# Designing a minibinder against the copper chaperone PCu(A)C

A methionine lies at the heart of this site, on an exposed strand, with two histidines and more methionines close by. It belongs to the target, the copper chaperone PCu(A)C from Croceicoccus. The binder is a 74-residue miniprotein.

Target sequence: MLLKTKTATLLLTLCAPLALGACGSDAPEPVETEAVDVPVAADAPEGVSLTGAEVRMPAVSGRPGVAYFTIASETPRTIASVSVLGAERSEIHETNMVDGKMTMAVVDTIDLQPGEPLNFQPGGYHVMLFDMDATIAPGSTADVTISFADGDKASIQAPVTGAGGMDHSAMEGMD

Starting binder: LKKLEARFYEEDGKERIIATSDDIDLIRVRLDEKNNLYVRDEDGNEVRSKVPDPKDYEEILANVWAAVEELERR

Folding the sequences together gives this model.
């Protein structure tokens, strides 16, 4: 019954010049880890990881918003659709650059390979969100649901941010 | 609408955008100095949009996508 050397967490030995960790040569982990596992809660099937979700509002009302996230599965799965509560329509799109041309195309399904996380991110896969409800606003959360071809679903409350163009909110003429 | 292709190129010192969709062979897109986006087909139908950053090509394409859907509903 040896404590595994994995407790090579002895790395903790240099832990914590943090205020509380100064109590001895064997500083314990900081007691204040209350938020350590308070991620935006994901409700996912076993072996599915859904993280890093974000919904970005369009810069102009009536234009498309976008959703991003990271999803992984330990077993082969096929993404059949993605929806966001409060968006009347959503589509999975992929952006590519080929021979100096930028393409954006609808993706009907995506096969997840076991152990290979798939990032939805600018310049690649993303979810276009059409006709978003006015109740979706920066500072709130939105329910993002990924539906698999086998009928399983993964969902997460994603923070809603202003448009990527909010950093470009030099949109003086929203008029 | 299933696919949109766009080429960004320079003409007369200004950036120009030419796009093609699966239903429309030629879509001319321009930005003015107030970041208004104008999306026009060959028949002269035009949809206006706006982008906050004229260098965010992905956001430009997203707005062109929405404008093309509107043009196709005409």
């Amino acid at each position: 019954m040896l404590l595994k050397t994995k407790t090579a967490t002895l790395l903790l030995t240099l832990c914590a010049p943090l205020a509380l960790g100064a109590c001895g040569s064997d500083a314990p982990e900081p007691v204040e880890t209350e938020a350590v596992d308070v991620p935006v809660a994901a409700d996912a099937p076993e072996g599915v990881s859904l993280t890093g979700a974000e919904v970005r509002m369009p810069a102009v009302s009536g234009r498309p918003g976008v959703a991003y996230f990271t999803i992984a599965s330990e077993t082969p799965r096929t993404i059949a659709s993605v929806s966001v509560l409060g968006a009347e329509r959503s589509e999975i799109h992929e952006t590519n650059m080929v021979d100096g041309k930028m393409t954006m195309a609808v993706v009907d399904t995506i096969d997840l390979q076991p152990g290979e996380p798939l990032n939805f991110q600018p310049g690649g896969y993303h979810v276009m969100l059409f006709d978003m409800d006015a109740t979706i606003a920066p500072g709130s959360t939105a329910d993002v649901t990924i539906s698999f071809a086998d009928g399983d679903k993964a969902s997460i409350q994603a923070p809603v941010t202003g448009a990527g163009g909010m950093d470009h909110s030099a949109m003086e003429g929203m008029d | 609408l299933k696919k949109l292709e766009a080429r960004f190129y320079e003409e007369d010192g200004k950036e120009r955008i030419i796009a093609t969709s699966d239903d429309i062979d030629l879509i001319r897109v321009r930005l003015d100095e107030k970041n208004n986006l104008y999306v026009r087909d060959e028949d002269g139908n035009e949809v206006r949009s706006k982008v906050p950053d004229p260098k965010d090509y992905e956001e430009i394409l997203a707005n062109v996508w929405a404008a093309v859907e509107e043009l196709e509903r005409r």

Every structure here is computed, and every rise or fall in binding is an estimate rather than a measurement.

The central methionine is the target's M104. In the starting model, the binder's first strand pairs with the strand carrying it, through backbone hydrogen bonds from binder K2, L4 and A6 to target V106, M104 and M102. The binder's helix lies across the neighbouring surface, and its fifth strand passes the target's R63 loop.

Each trial makes several mutations in the binder and is compared with the reference, the best design so far. Outcomes therefore belong to whole sets of mutations.

## Trial 1

What does K3M + R48Y + S49Y + E58S do to the starting design?

Result: Computed binding goes down sharply. In the helix, the shorter S58 still reaches target P122 and G123 but loses glutamate's hydrogen bond and packing with T95. Y49 rests against target R63 without the hydrogen bond serine made, while M3 and Y48 keep their predecessors' contacts. The lost polar contacts are a plausible cost.

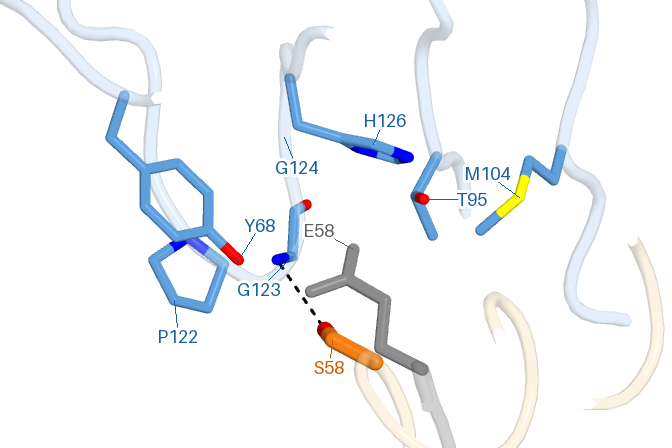
E58S near target T95, P122 and G123, with the old side chain gray, the new one orange and target residues blue. Dashes in these pictures mark polar contacts in a single prediction; only those that persist from model to model count as bonds in the text.

## Trial 2

How does S49E + P52S + A62Y + W65N fare?

Result: Computed binding goes far down, and the model cannot place the binder reliably. In the reference, the helix residue W65 covers target H93, M104, A105, V106, M128 and F130. A small, polar asparagine could hardly replace that broad ring, making it the leading suspect.

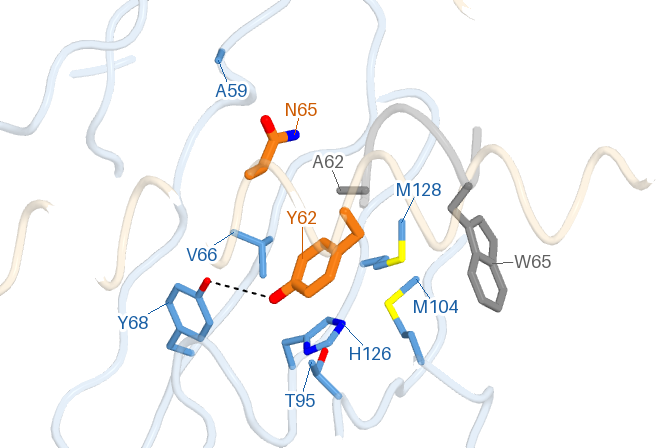
A62Y and W65N near target V66, M104, H126 and M128.

## Trial 3

What follows from R7K + Y57Q + L61N + N63L?

Result: There is a large drop in computed binding, with no dependable complex. In the reference helix, Y57 touches target M102, and L61 touches both M102 and M104. Polar amides probably make poor partners for these greasy methionines.

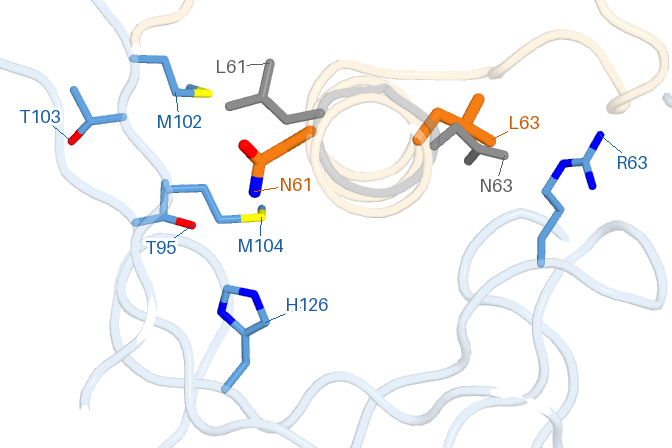
L61N and N63L overlaid on the reference pose, near target R63, M102 and M104.

## Trial 4

What is the effect of K2D + L4Y + D53S + D56E?

Result: Computed binding goes down steeply, and the binder's position becomes uncertain. Binder D53 and D56 have no lasting target contacts, so suspicion falls on the paired first strand. Aspartate at position 2 would bring negative charge near target D108, and tyrosine at 4 may crowd the pairing.

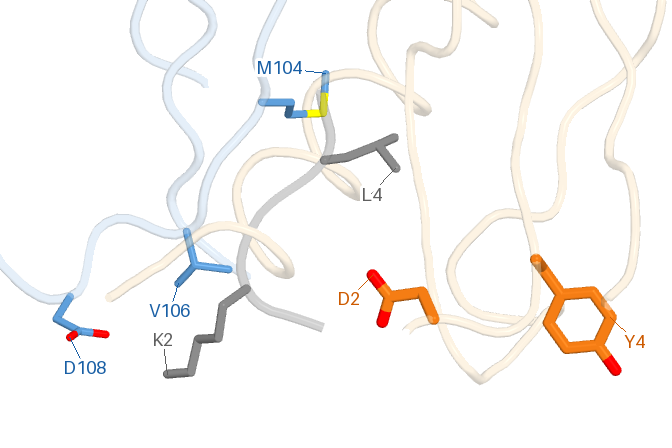
K2D and L4Y overlaid on the reference pose, near target M104, V106 and D108.

## Trial 5

Where does R7Y + K50L + E58K + A62V lead?

Result: It sends computed binding far down, leaving no trustworthy arrangement. R7Y removes a positive charge beside target K101, which might seem helpful. However, E58K reverses the charge of a residue that hydrogen-bonds to target T95 and the G123 backbone, and K50L removes the side chain bonded to target G173. Those losses may outweigh any relief.

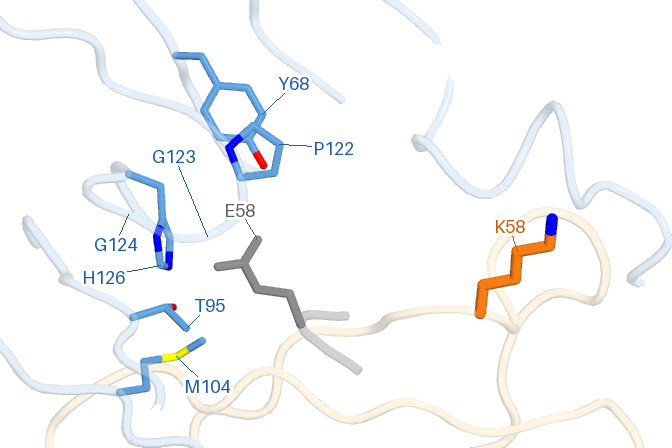
E58K overlaid on the reference pose, near target T95, P122 and G123.

## Trial 6

What happens with L4H + A6M + W65Y + E69F?

Result: Computed binding goes down heavily, and no convincing binding mode emerges. Tyrosine keeps binder position 65 aromatic but offers less surface than tryptophan. Phenylalanine cannot form E69's salt bridge to target R89. With two pairing residues of the first strand also changed, the cause stays open.

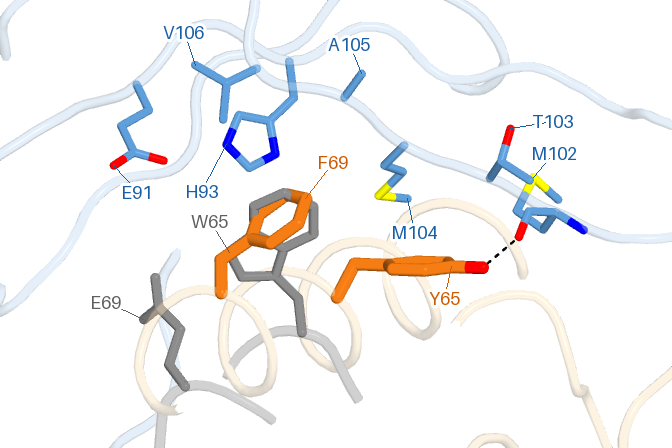
W65Y and E69F near target E91, H93, M104 and V106.

## Trial 7

How does the design respond to E5V + D56A + E59H + L61V?

Result: Down goes computed binding, by a wide margin, and the docking is unreliable. Binder E5 normally lies against target T103, while D56 and E59 make little contact. Valine at 61 stays hydrophobic, but it is shorter than leucine and less suited to a helix, so it may fall short of target M102 and M104.

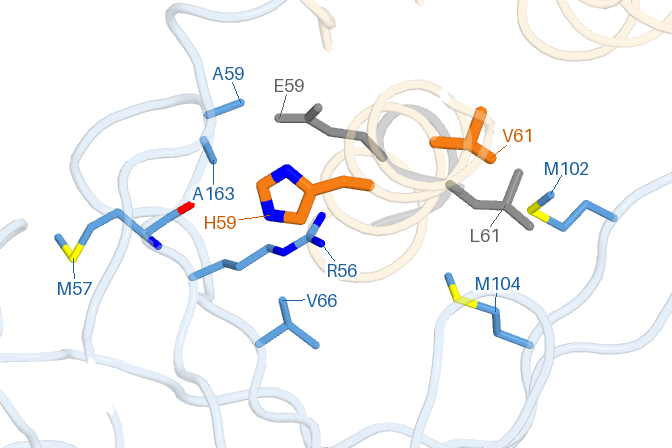
E59H and L61V near target A59, M102 and M104.

## Trial 8

What comes of A6V + R7H + P52L + E69R?

Result: Computed binding goes down markedly, and the complex is poorly defined. E69R would turn the salt bridge with target R89 into a meeting of positive charges, even though it removes a like-charge pairing with target E91. P52L also replaces a rigid loop residue that rests on target A59 and G165. Either could contribute.

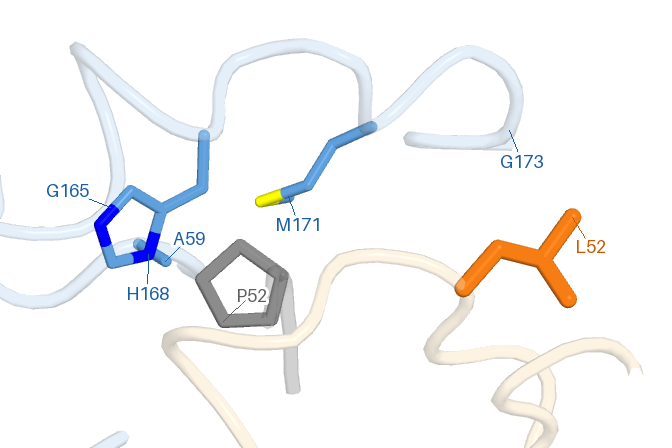
P52L overlaid on the reference pose, near target A59 and G165.

## Trial 9

What does K2Y + D53G + D56G + A66L change?

Result: A steep fall in computed binding comes with an uncertain placement. Binder A66 sits against target P64, where leucine may be too bulky. The two glycines could loosen the loop before the binder's helix, and K2Y alters the residue lying on target V106.

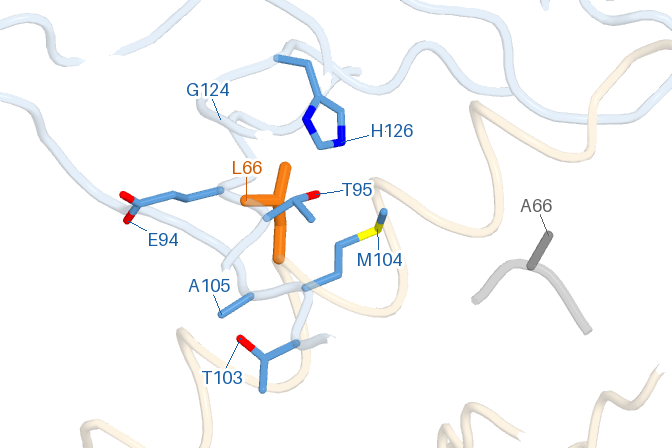
A66L overlaid on the reference pose, with target T95, M104 and H126 among the residues drawn.

## Trial 10

How does S49I + P54I + A62F + A66S fare?

Result: Computed binding goes up, and this design becomes the reference. Where binder A62 touches only target M128, F62 reaches V66, M104, H126 and M128, apparently filling a hydrophobic hollow. I49 gives up serine's hydrogen bond but packs against target V60 and R63. S66 hydrogen-bonds to R63 while staying against P64, and I54 only grazes target A59.

Elsewhere, binder V51 meets target V60 and binder E58 meets M102, while binder R48 loses its backbone bond to R63. The added nonpolar packing is a likely source of the gain.

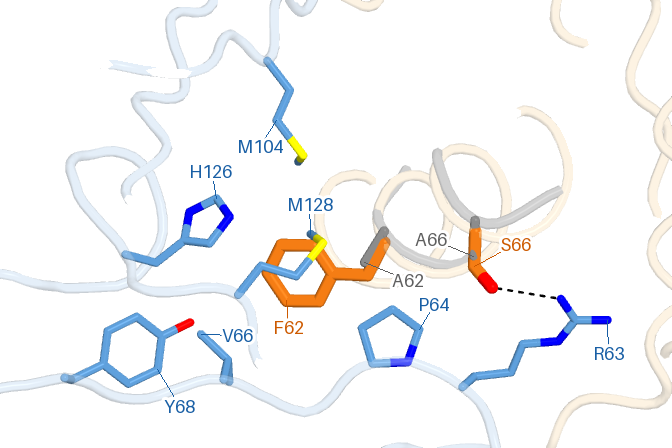
A62F and A66S near target R63, P64, V66, M104, H126 and M128.

## Trial 11

What is the effect of K3L + L4K + A6F + E69H?

Result: Computed binding goes far down, with no well-determined complex. Histidine lacks the negative charge that pairs binder E69 with target R89. The other mutations all rework the first strand, where a charge at 4 or a large ring at 6 may disturb pairing with target M104 and M102.

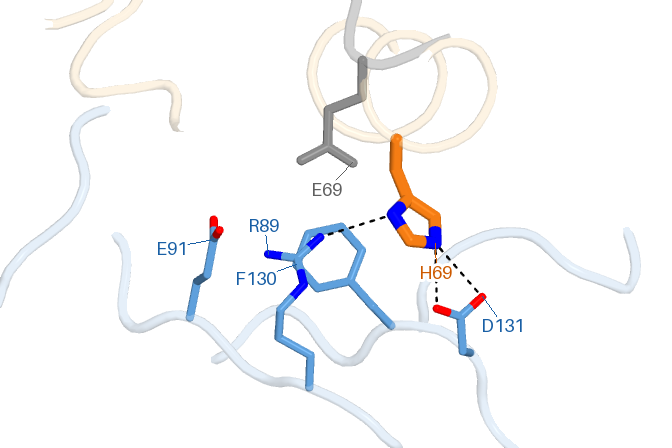
E69H near target R89, E91 and F130.

## Trial 12

What happens with K2G + I49V + P52L + S66A?

Result: Computed binding goes down, though not drastically. G2 keeps the backbone bond to target V106 but has no side chain to pack there. V49 no longer reaches target V60, and A66 cannot hydrogen-bond to R63. Binder V51 and E58 also lose their packing on V60 and M102. New contacts, from binder L52 to target A163 and binder K50 to V60, apparently do not compensate.

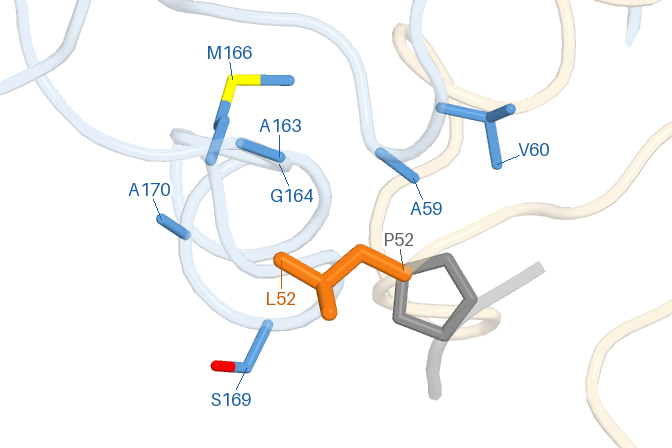
P52L near target A59, V60 and A163.

## Trial 13

Where does K3P + E5V + R7K + N63E lead?

Result: Computed binding goes down substantially. E63 gains a salt bridge to target R63 and V5 packs against target K101, while K7 stays peripheral. But P3 loses contact with target T103, and neighbouring binder K2 loses both its backbone bond and its packing with V106. Proline probably distorts the pairing strand. Binder I49 also slips off target V60.

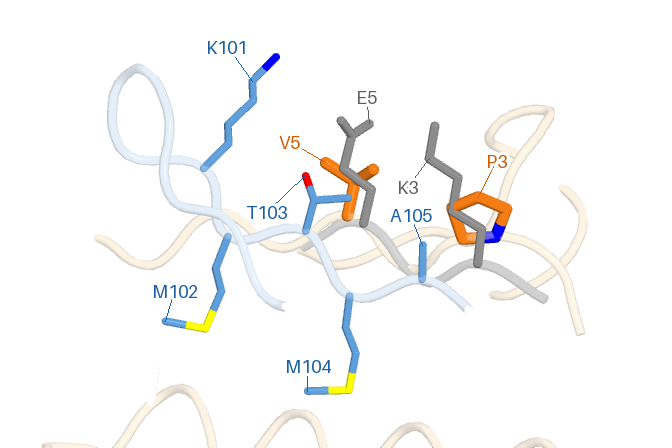
K3P and E5V beside target K101 through A105.

## Trial 14

What follows from K3I + I49V + L61Q + E69G?

Result: This set takes computed binding far down, and the model settles on no reliable fit. L61Q puts a polar group where leucine meets target M102. E69G removes the salt bridge to target R89 and may weaken the binder's helix. I49V shortens the side chain that reaches target V60.

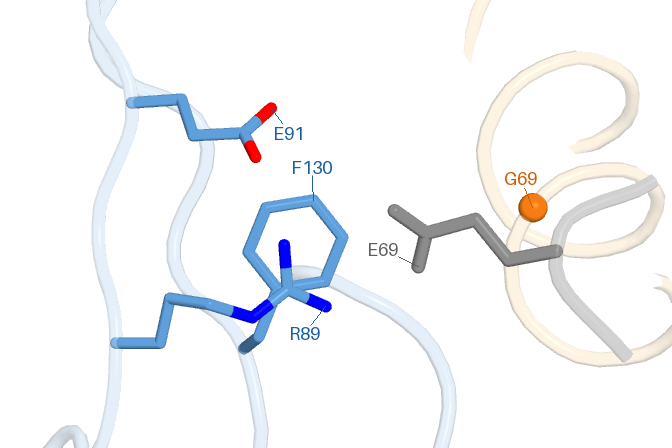
E69G overlaid on the reference pose, near target R89, E91 and F130.

## Trial 15

What does K2R + Y57P + L61M + N63L do?

Result: Computed binding goes up, making this the new reference. R2 keeps both kinds of contact with target V106 and adds a salt bridge to D108. Flexible M61 reaches target M102 and M104, whereas the preceding leucine touches only M102. L63 packs against target V60 and R63, which asparagine merely brushes. P57 gives up most of tyrosine's contact with M102, a loss the other gains seem to cover.

N63L also appears in trial 3, with the opposite outcome, showing how much the accompanying mutations matter.

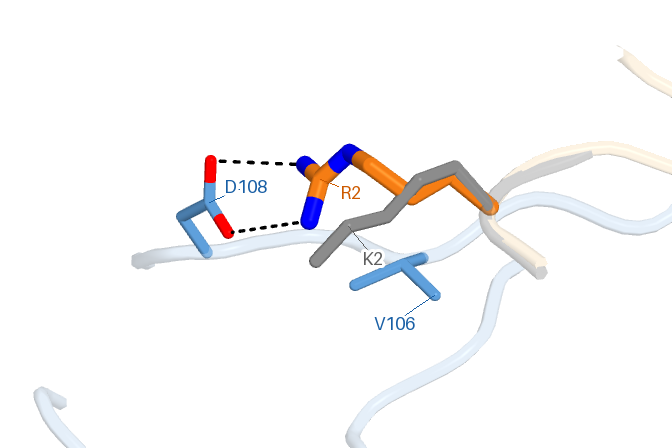
K2R near target V106 and D108.

## Trial 16

How does the design respond to R2I + F8Q + E59D + E70M?

Result: Computed binding goes down sharply. I2 loses the salt bridge to target D108 and the backbone bond to V106, and Q8 gives up phenylalanine's packing on target M102. M70 cannot keep glutamate's salt bridge to target R63, while D59 loses only a glancing contact. Binder E69 gains packing on target F130, but binder R73 now approaches the similarly charged R89. The losses probably add together.

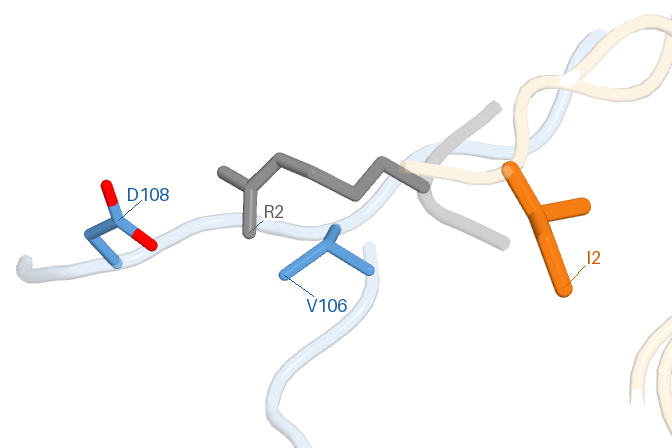
R2I near target V106 and D108.

## Trial 17

What comes of A6L + E46P + P52L + F62L?

Result: Computed binding goes down a long way, and the binder has no secure placement. Leucine at 62 may underfill the hollow formed by target V66, M104, H126 and M128. A6L enlarges a pairing residue, and E46P could disrupt the binder's fifth strand, although E46 has no steady contact with the target.

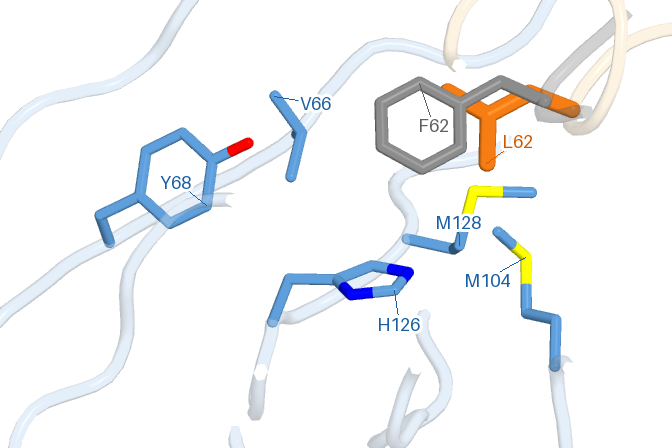
F62L overlaid on the reference pose, near target V66, M104, H126 and M128.

## Trial 18

What happens with R2F + K3V + I49W + F62H?

Result: The outcome is a large drop in computed binding. F2 loses the bonds to target V106 and D108, and V3 no longer touches T103. W49 keeps isoleucine's partners. H62 stays against target M104 and M128 and hydrogen-bonds to H126, but loses V66. This polar ring may suit the hollow less well, though the loosened first strand could equally explain the drop.

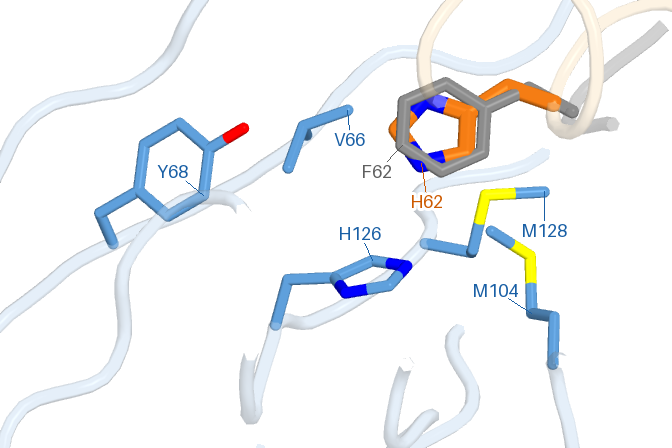
F62H near target V66, M104, H126 and M128.

## The final design

The best design comes from trial 15 and carries K2R + S49I + P54I + Y57P + L61M + A62F + N63L + A66S. Its computed binding is far above the start's, and its interface is predicted with confidence.

Final binder: LRKLEARFYEEDGKERIIATSDDIDLIRVRLDEKNNLYVRDEDGNEVRIKVPDIKDPEEIMFLVWSAVEELERR

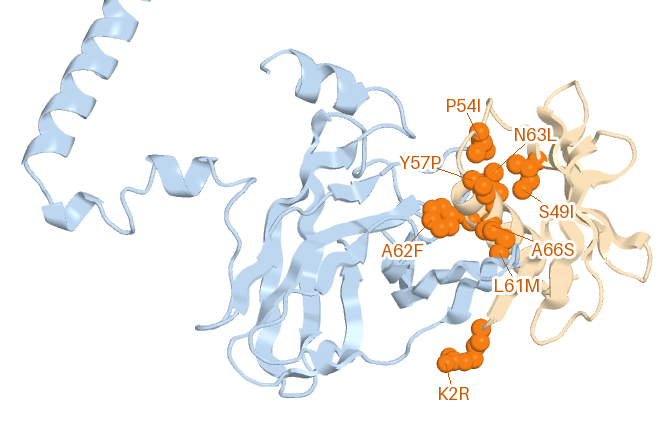
The final complex, with the target pale blue, the binder pale orange and the side chains that differ from the start as orange spheres.

## What this target wants

The predictions favor a binder strand paired with target M102 through V106 at binder positions 2, 4 and 6, with arginine at 2 reaching target D108.

They also favor hydrophobic cover for the target's methionine-rich surface: F8 on M102, M61 on M102 and M104, F62 in the hollow by V66 and H126, and W65 stretching from H93 to F130. Binder I49, V51 and L63 extend this packing to the target loop bearing V60 and R63.

Around the edge, the favored design has polar partners for the target: glutamates at binder 5, 58, 69 and 70 for target K101, T95, R89 and R63, respectively, and a small serine at 66 for R63.

Although no mutation is tested alone, the predictions argue against proline within the pairing strand, bulky residues at 6, polar or shorter ones at 61, smaller ones at 65, replacing F62 with leucine or histidine, and removing the negative charge at 58 or 69.